Student: The target is a DUF222 domain-containing protein from Humibacillus sp. DSM 29435, possibly a single domain of it: MPTPTGGSTPEGYDSVALGVLDSIYSTGHKYTGVTNALDKYRAARRSEDAESGQDTASVLVAAVDRWGGIAALVERTNKWPTSSKAGVPKQAAAAFGTAKILTGHGLNTVAEVRAAFATAEQQDASPVKRLWLGLPGQGSGLTWTYFLMLCGVPGVKADRMVVRYVSRAVREAVDGKDARRLVSSVARPHSLELTPDELTSEITKGRLDGSISISDRRPGC

The starting design is a 67-residue minibinder: NELERLEAKMEYEFIRAYMLKQRIQSAKDPEERERLMKRYNEAMDRLWRYEEEFEEAKRRERRRRRQ

This is the structural model for those sequences.
Amino acid sequence: MPTPTGGSTPEGYDSVALGVLDSIYSTGHKYTGVTNALDKYRAARRSEDAESGQDTASVLVAAVDRWGGIAALVERTNKWPTSSKAGVPKQAAAAFGTAKILTGHGLNTVAEVRAAFATAEQQDASPVKRLWLGLPGQGSGLTWTYFLMLCGVPGVKADRMVVRYVSRAVREAVDGKDARRLVSSVARPHSLELTPDELTSEITKGRLDGSISISDRRPGC
Amino acid sequence: NELERLEAKMEYEFIRAYMLKQRIQSAKDPEERERLMKRYNEAMDRLWRYEEEFEEAKRRERRRRRQ
């Protein structure tokens, strides 16, 4: 097993600050670009004699203010824009904006986030979600969902999201009478080797009933 | 409709990328880790393109309703 780390486990973070940064910076960027940005943040915190592994939303806001604002956060993390369009705000501005929204709603710790969003209704009806989706580049809701996953919010799990996508694809491809059975056979780890279009093709062919391998046919394998 | 289909594709690619991230973090073999990172990056490239298509489709839908 890889060495355990206190802020970067596969199951999530103990820091709302790191969860914000990871979620906002993830779309459209390479794996190493995101990890480098977080490592720069961690280094900036270490230069203040602070450990970042449990940084709260209010700690992030305070640090950015102390450093000199959004431009200072850009220097210490990432200068990527929120979209490919010219003149749009930086991702750092969106990250700061989410931290301020969270702080303003008393959502500073991972435990507070988990408690506030324990149910799908609490997640979907929340004014925090609406404000988050109003930030530059965040309108699709992907980073909101990812943030909840990184904080370990109950009921926000990868397998459930796969089931939702497959259910929609099955409704479009087959009579709904067998849809539940097909969904359970497809929502397995192997289905995540396929792109969306490949998965839809396999569903249409009736190939995902448990008797047919759906392993990725990767080049070089 | 088109917006719903694009949204579903974005959600699925994002979840794939998340699961790949977890596998990267737990991978012991450097060659497997590099293959997983390549697949993660490819998924994020597709996701970025889907998001652009989604935003463009939203603009087209708003224009149509105003006409």

How does it sit?

Tutor: Its first helix runs along the target's Tyr146, Met149, Tyr165 and Leu192, while its second covers the stretch from Ser26 to Tyr31. Every structure and outcome here is a prediction, with no measured affinity behind it.

Student: Taking that as the parent sequence, what about p.Lys9Asn + p.Lys21Leu + p.Ser26Asp + p.Arg46Tyr? The binder's Lys9 pairs with target Asp197, Lys21 engages Asp22, Tyr31 and Tyr146, Ser26 has no steady partner, and Arg46 touches Thr195.

Tutor: The calculation strongly disfavors this mutant and finds no reliable pose. Losing both lysines' salt bridges may be responsible.

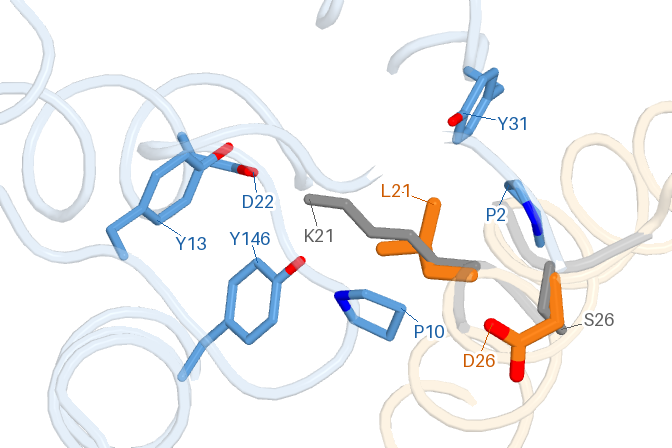
Binder edits p.Lys21Leu + p.Ser26Asp overlaid on the parent pose near target Asp22, Tyr31 and Tyr146, with old side chains gray, new ones orange and the target blue. In every panel, a dashed line is a polar contact in that particular model; a bond that most other predictions lack is treated as absent in the text.

Student: And p.Tyr12Glu + p.Asn41Asp? Tyr12 nestles among the target's Val162, Tyr165 and Leu199, while Asn41 touches Lys30 and hydrogen-bonds to Tyr31's backbone.

Tutor: The calculation has no real preference, so the parent stays. Asp41 keeps its partners, but Glu12 finds none and the pose shifts. The contacts don't explain why losing that packing costs so little.

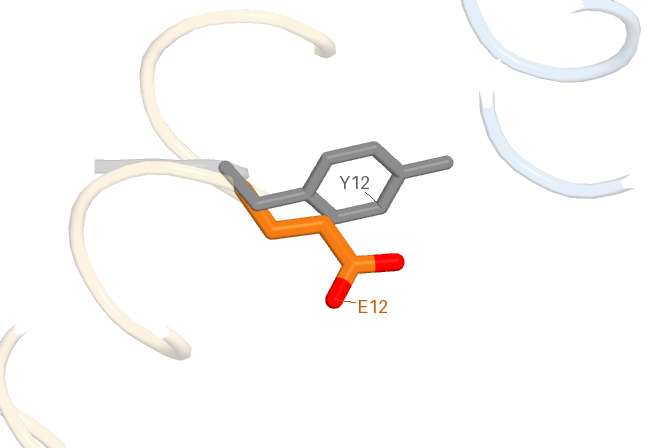
Binder edit p.Tyr12Glu in the new pose, with no target residue near enough to draw.

Student: What of p.Ile15Thr + p.Tyr18Asn + p.Lys21Ser + p.Arg59Asp? Ile15 and Tyr18 share the target's Met149, Lys21 pairs with Asp22, and Arg59 lies near the like-charged Lys85.

Tutor: It is heavily disfavored, with no trustworthy pose. Small polar side chains probably cannot replace the hydrophobic packing and the salt bridge.

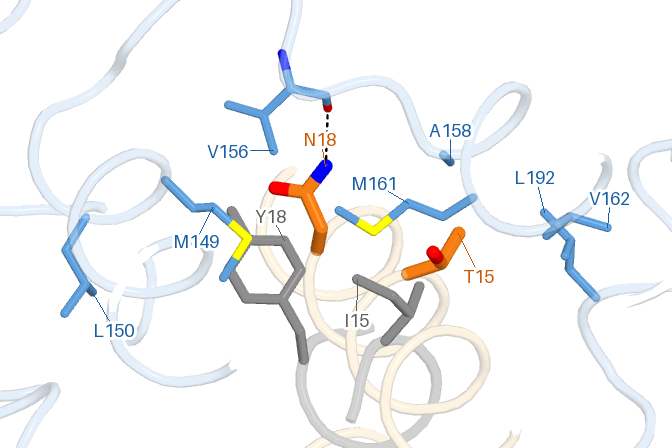
Binder edits p.Ile15Thr + p.Tyr18Asn near target Met149, Ala158 and Met161.

Student: How about p.Tyr18Ile + p.Met19Leu? Tyr18 rests on the target's Tyr146 and Met149, and Met19 on Ala158 and Leu192.

Tutor: This mutant is favored by the calculation and becomes the parent sequence. Ile18 keeps Tyr146, and Leu19 keeps both partners. Compact branched side chains may fit this nonpolar surface better, though neither edit is isolated.

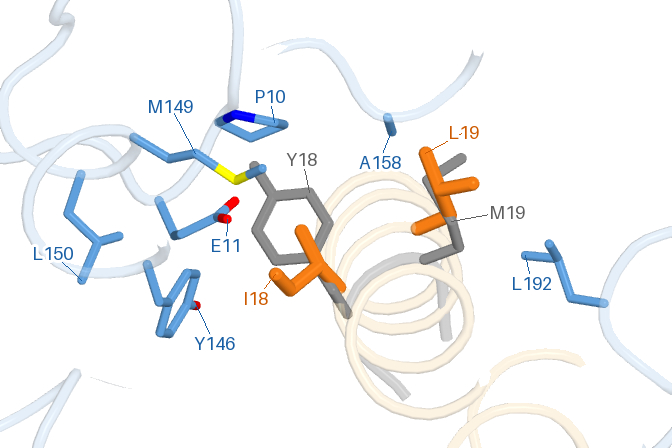
Binder edits p.Tyr18Ile + p.Met19Leu near target Tyr146, Met149 and Leu192.

Student: And p.Glu13Arg + p.Lys21Val + p.Glu52Leu? Glu13 touches the target's Pro196, Lys21 still pairs with Asp22, and Glu52 hydrogen-bonds to Ser84.

Tutor: Strongly disfavored, and no dependable pose emerges. Valine and leucine cannot make those polar contacts, and replacing Lys21 is a recurring suspect.

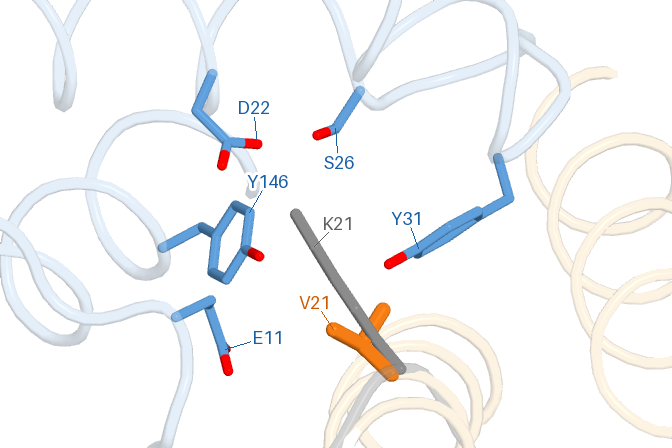
Binder edit p.Lys21Val overlaid on the parent pose near target Asp22, Tyr31 and Tyr146.

Student: What about p.Ile18Tyr + p.Met37Ile? Ile18 leans on the target's Tyr146, and Met37 on Tyr31.

Tutor: The calculation disfavors it. Tyr18 regains Met149 and Ile37 keeps Tyr31, so their contacts offer little explanation. The result fits a preference for an aliphatic residue at 18, but Ile37 could contribute.

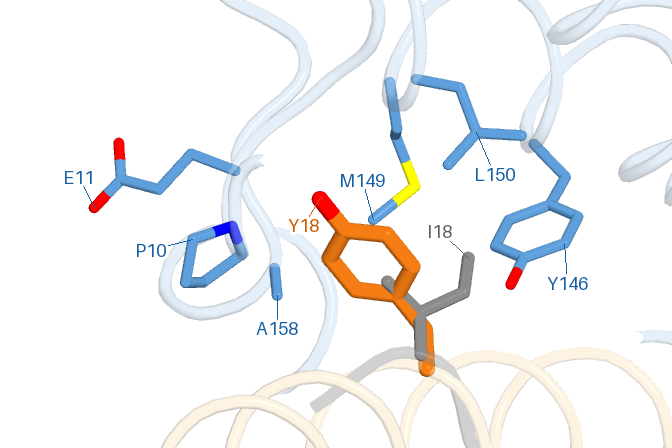
Binder edit p.Ile18Tyr near target Tyr146 and Met149.

Student: Consider p.Ala8Ser + p.Lys9Leu + p.Arg23Leu + p.Glu51Ala. Ala8 touches the target's Tyr165 and Arg168, Lys9 pairs with Asp197, Arg23 meets Leu192, and Glu51 grazes Ser140.

Tutor: It is neither favored nor disfavored, so it isn't kept. The new residues make at most glancing contact, but the pose shifts and the binder's Glu11 pairs with target Lys157, perhaps compensating. The Lys9 bridge looks dispensable.

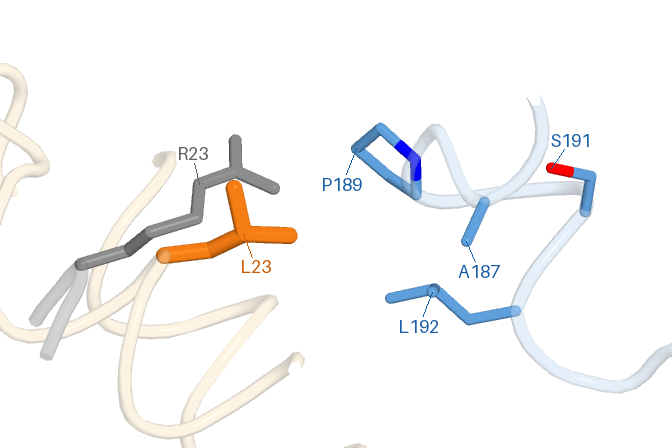
Binder edit p.Arg23Leu near target Ala187 and Leu192.

Student: And p.Phe14Ala + p.Leu19Glu? Phe14 lies against the target's Thr27, Leu142 and Tyr146, and Leu19 against Ala158 and Leu192.

Tutor: The calculation rates it level with the parent, which stays. Ala14 touches Met149, while Glu19 only brushes Leu192 and its neighbors. New contacts elsewhere, including binder Tyr40's hydrogen bond to target Tyr146, may offset the losses.

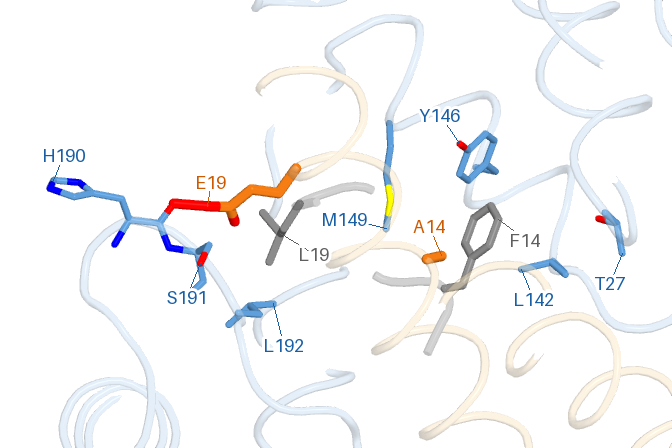
Binder edits p.Phe14Ala + p.Leu19Glu near target Leu142, Met149 and Leu192.

Student: What of p.Leu20Ala + p.Asn41Asp + p.Leu47Ile + p.Arg59Ser? Leu20 touches the target's Leu192, Asn41 meets Lys30 and Tyr31, Leu47 covers Thr27 and Leu142, and Arg59 sits near Lys85.

Tutor: The calculation favors it, and all these edits carry forward. Asp41 and Ile47 keep their partners, while Ala20 and Ser59 have none. Less positive charge near the target's lysines may help, although earlier mutants with Asp41 or Asp59 show that this guarantees nothing.

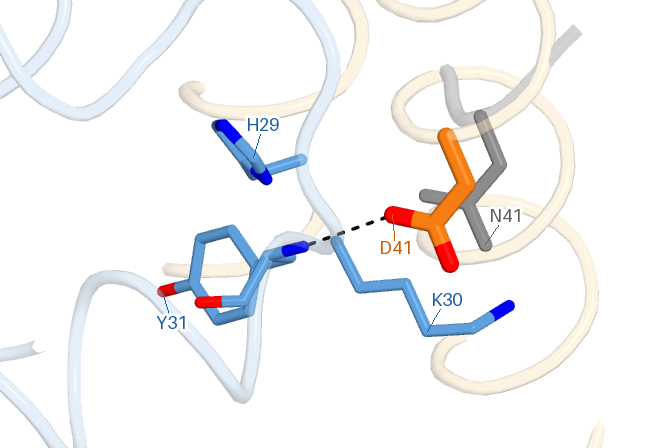
Binder edit p.Asn41Asp near target His29, Lys30 and Tyr31.

Student: How about p.Glu11Trp + p.Leu19Met + p.Phe54Trp? Glu11 touches the target's Met161 and pairs with Arg164 and Arg168. Leu19 meets Leu192, and Phe54 rests on Gly139 and Ser140.

Tutor: This one is favored and takes over as the parent sequence. Trp11 spreads across Leu142, Thr145, Lys157, Ala158 and Met161, Trp54 keeps its partners, and Met19 has no steady contact. The broad rings may bury more surface, but the credit belongs to the set.

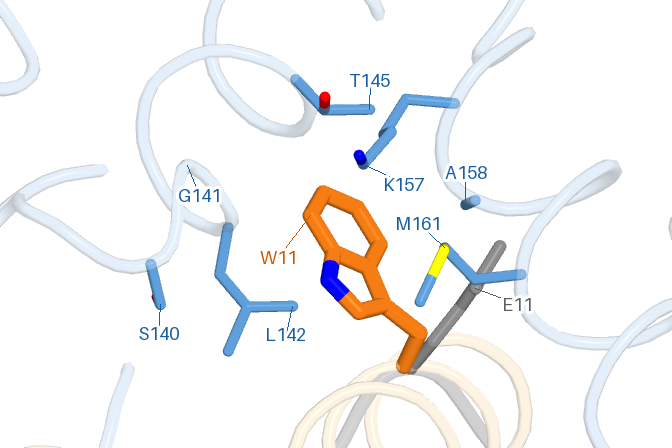
Binder edit p.Glu11Trp near target Leu142, Thr145, Lys157 and Met161.

Student: And p.Trp11Glu + p.Gln22Arg? Trp11 fills that patch, while the binder's Gln22 hydrogen-bonds to the backbone of target Thr9.

Tutor: The calculation calls it even, and the parent stays. In a shifted pose, Glu11 pairs with Lys157 and Arg22 with Asp159. Those salt bridges may replace the lost packing, or Trp11 may matter less than it appears.

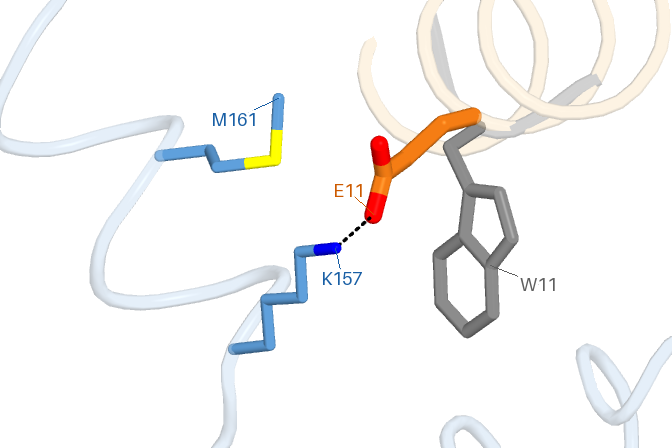
Binder edit p.Trp11Glu in the new pose near target Lys157 and Met161.

Student: What about p.Asn1Ser + p.Glu7Ala + p.Met44Arg? Asn1 and Glu7 skim the target's Arg168 and Met161, respectively. Met44 lies on Ser26 and Thr27, with a backbone hydrogen bond to Gly28.

Tutor: It is disfavored by the calculation. Ser1 still skims Arg168, and Ala7 loses contact. Arg44 bonds to Ser26's backbone, but the Gly28 bond disappears, as does binder Trp48's bond to target Ser84. Arginine may unsettle this snug region.

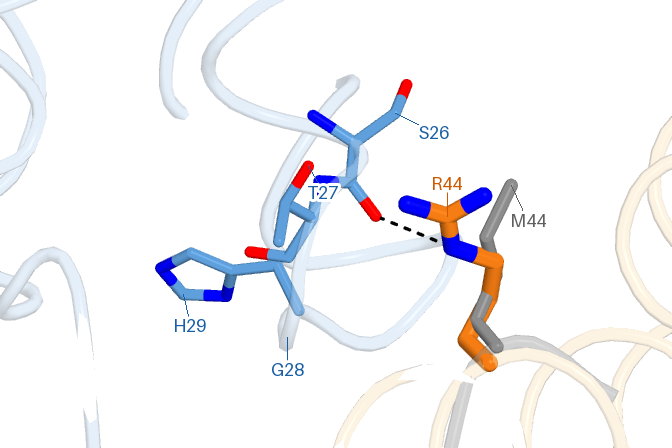
Binder edit p.Met44Arg near target Ser26, Thr27 and Gly28.

Student: And p.Tyr12Ile + p.Lys21Tyr + p.Trp48His? Tyr12 sits by the target's Tyr165, Lys21 pairs with Asp22, and Trp48 touches Gly28 and the loop from Thr82 to Ser84.

Tutor: The calculation disfavors this mutant. Ile12 makes only faint contact, His48 keeps just Gly28, and Tyr21 meets Tyr31 and Leu150 without a salt bridge. Since losing Tyr12 is tolerated earlier, the other edits seem likelier causes.

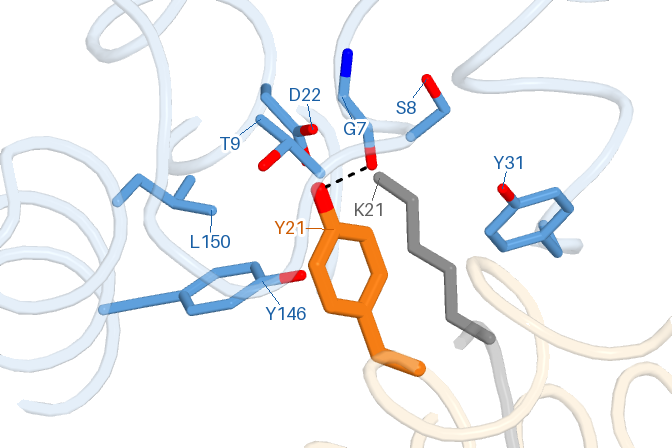
Binder edit p.Lys21Tyr near target Asp22, Tyr31 and Leu150.

Student: What of p.Ala8Val + p.Lys21Gln? Ala8 touches the target's Tyr165, and Lys21 engages Asp22, Tyr31 and Tyr146.

Tutor: It comes out disfavored. Val8 touches Pro196 instead. Gln21 preserves the Tyr146 hydrogen bond but loses Asp22 and Tyr31, suggesting that polarity cannot substitute for lysine's charge and reach.

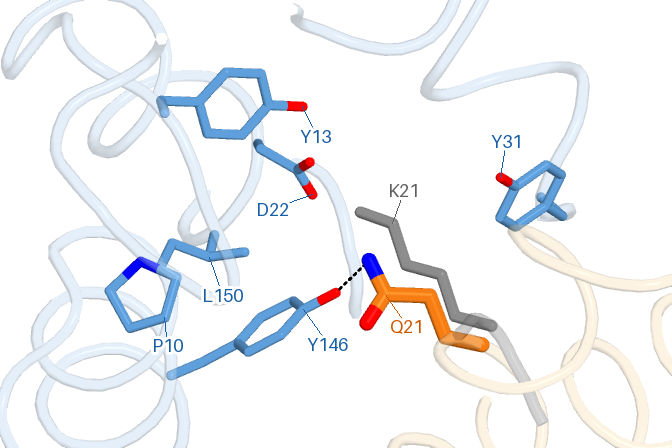
Binder edit p.Lys21Gln near target Asp22, Tyr31 and Tyr146.

Student: How about p.Gln25Glu + p.Tyr40His? Gln25 touches the target's Glu11, and Tyr40 its Tyr31.

Tutor: The calculation sees little difference, so the parent stands. Glu25 only grazes Tyr31, while His40 still rests on it, so a smaller ring apparently suffices.

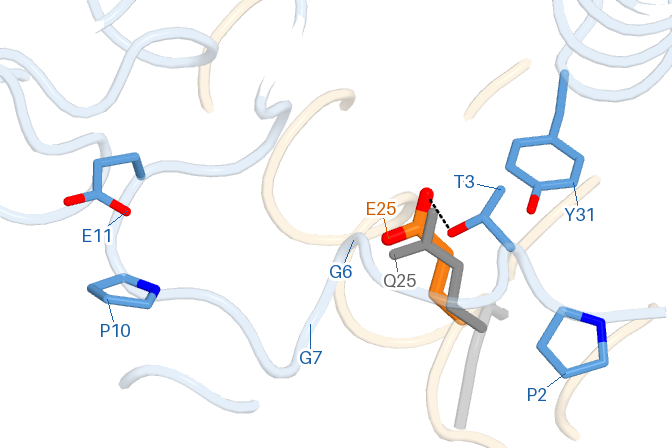
Binder edit p.Gln25Glu near target Pro10, Glu11 and Tyr31.

Student: And p.Ala8Tyr + p.Ile18Met? Ala8 meets the target's Tyr165, and Ile18 its Pro10 and Tyr146.

Tutor: Neither favored nor disfavored, it isn't adopted. Tyr8 adds Pro196 and Met18 adds Met149, but losses elsewhere, including binder Tyr12's contact with target Leu192, may cancel the gains.

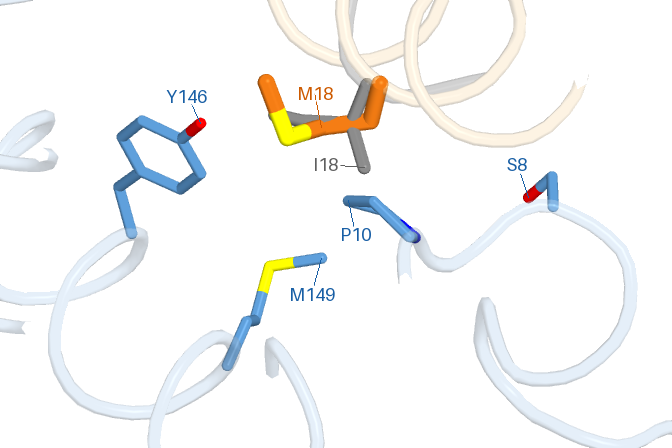
Binder edit p.Ile18Met near target Pro10, Tyr146 and Met149.

Student: Which design comes out best?

Tutor: The current parent sequence, strongly favored over the start and with a confidently predicted interface. With Met19 restored, it carries p.Glu11Trp + p.Tyr18Ile + p.Leu20Ala + p.Asn41Asp + p.Leu47Ile + p.Phe54Trp + p.Arg59Ser.

Its sequence is: NELERLEAKMWYEFIRAIMAKQRIQSAKDPEERERLMKRYDEAMDRIWRYEEEWEEAKSRERRRRRQ

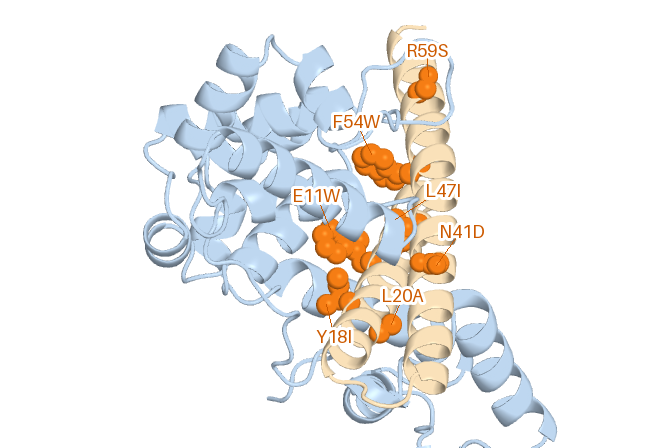
The final complex, with the target pale blue, the binder pale orange and side chains that differ from the start as orange spheres.

Student: So what does this target want?

Tutor: The predictions most consistently favor the binder's Lys21, a long positive side chain reaching target Asp22, Tyr31 and Tyr146. Every mutant replacing it is disfavored, though each has other edits too.

They also favor hydrophobic residues at binder positions 15 and 18, preferably aliphatic at 18, against the target's Ala158 and Tyr146. On the second helix, they support Met44 and Trp48 around target Gly28, with Asp41 beside Lys30 and Trp54 against Ser140. Binder Trp11, Tyr12 and Phe14 pack broadly, yet each can be replaced in some combination at little predicted cost.

The changes to avoid, by these predictions, are removing the charge at 21, making 15 and 18 small and polar, and putting arginine at 44.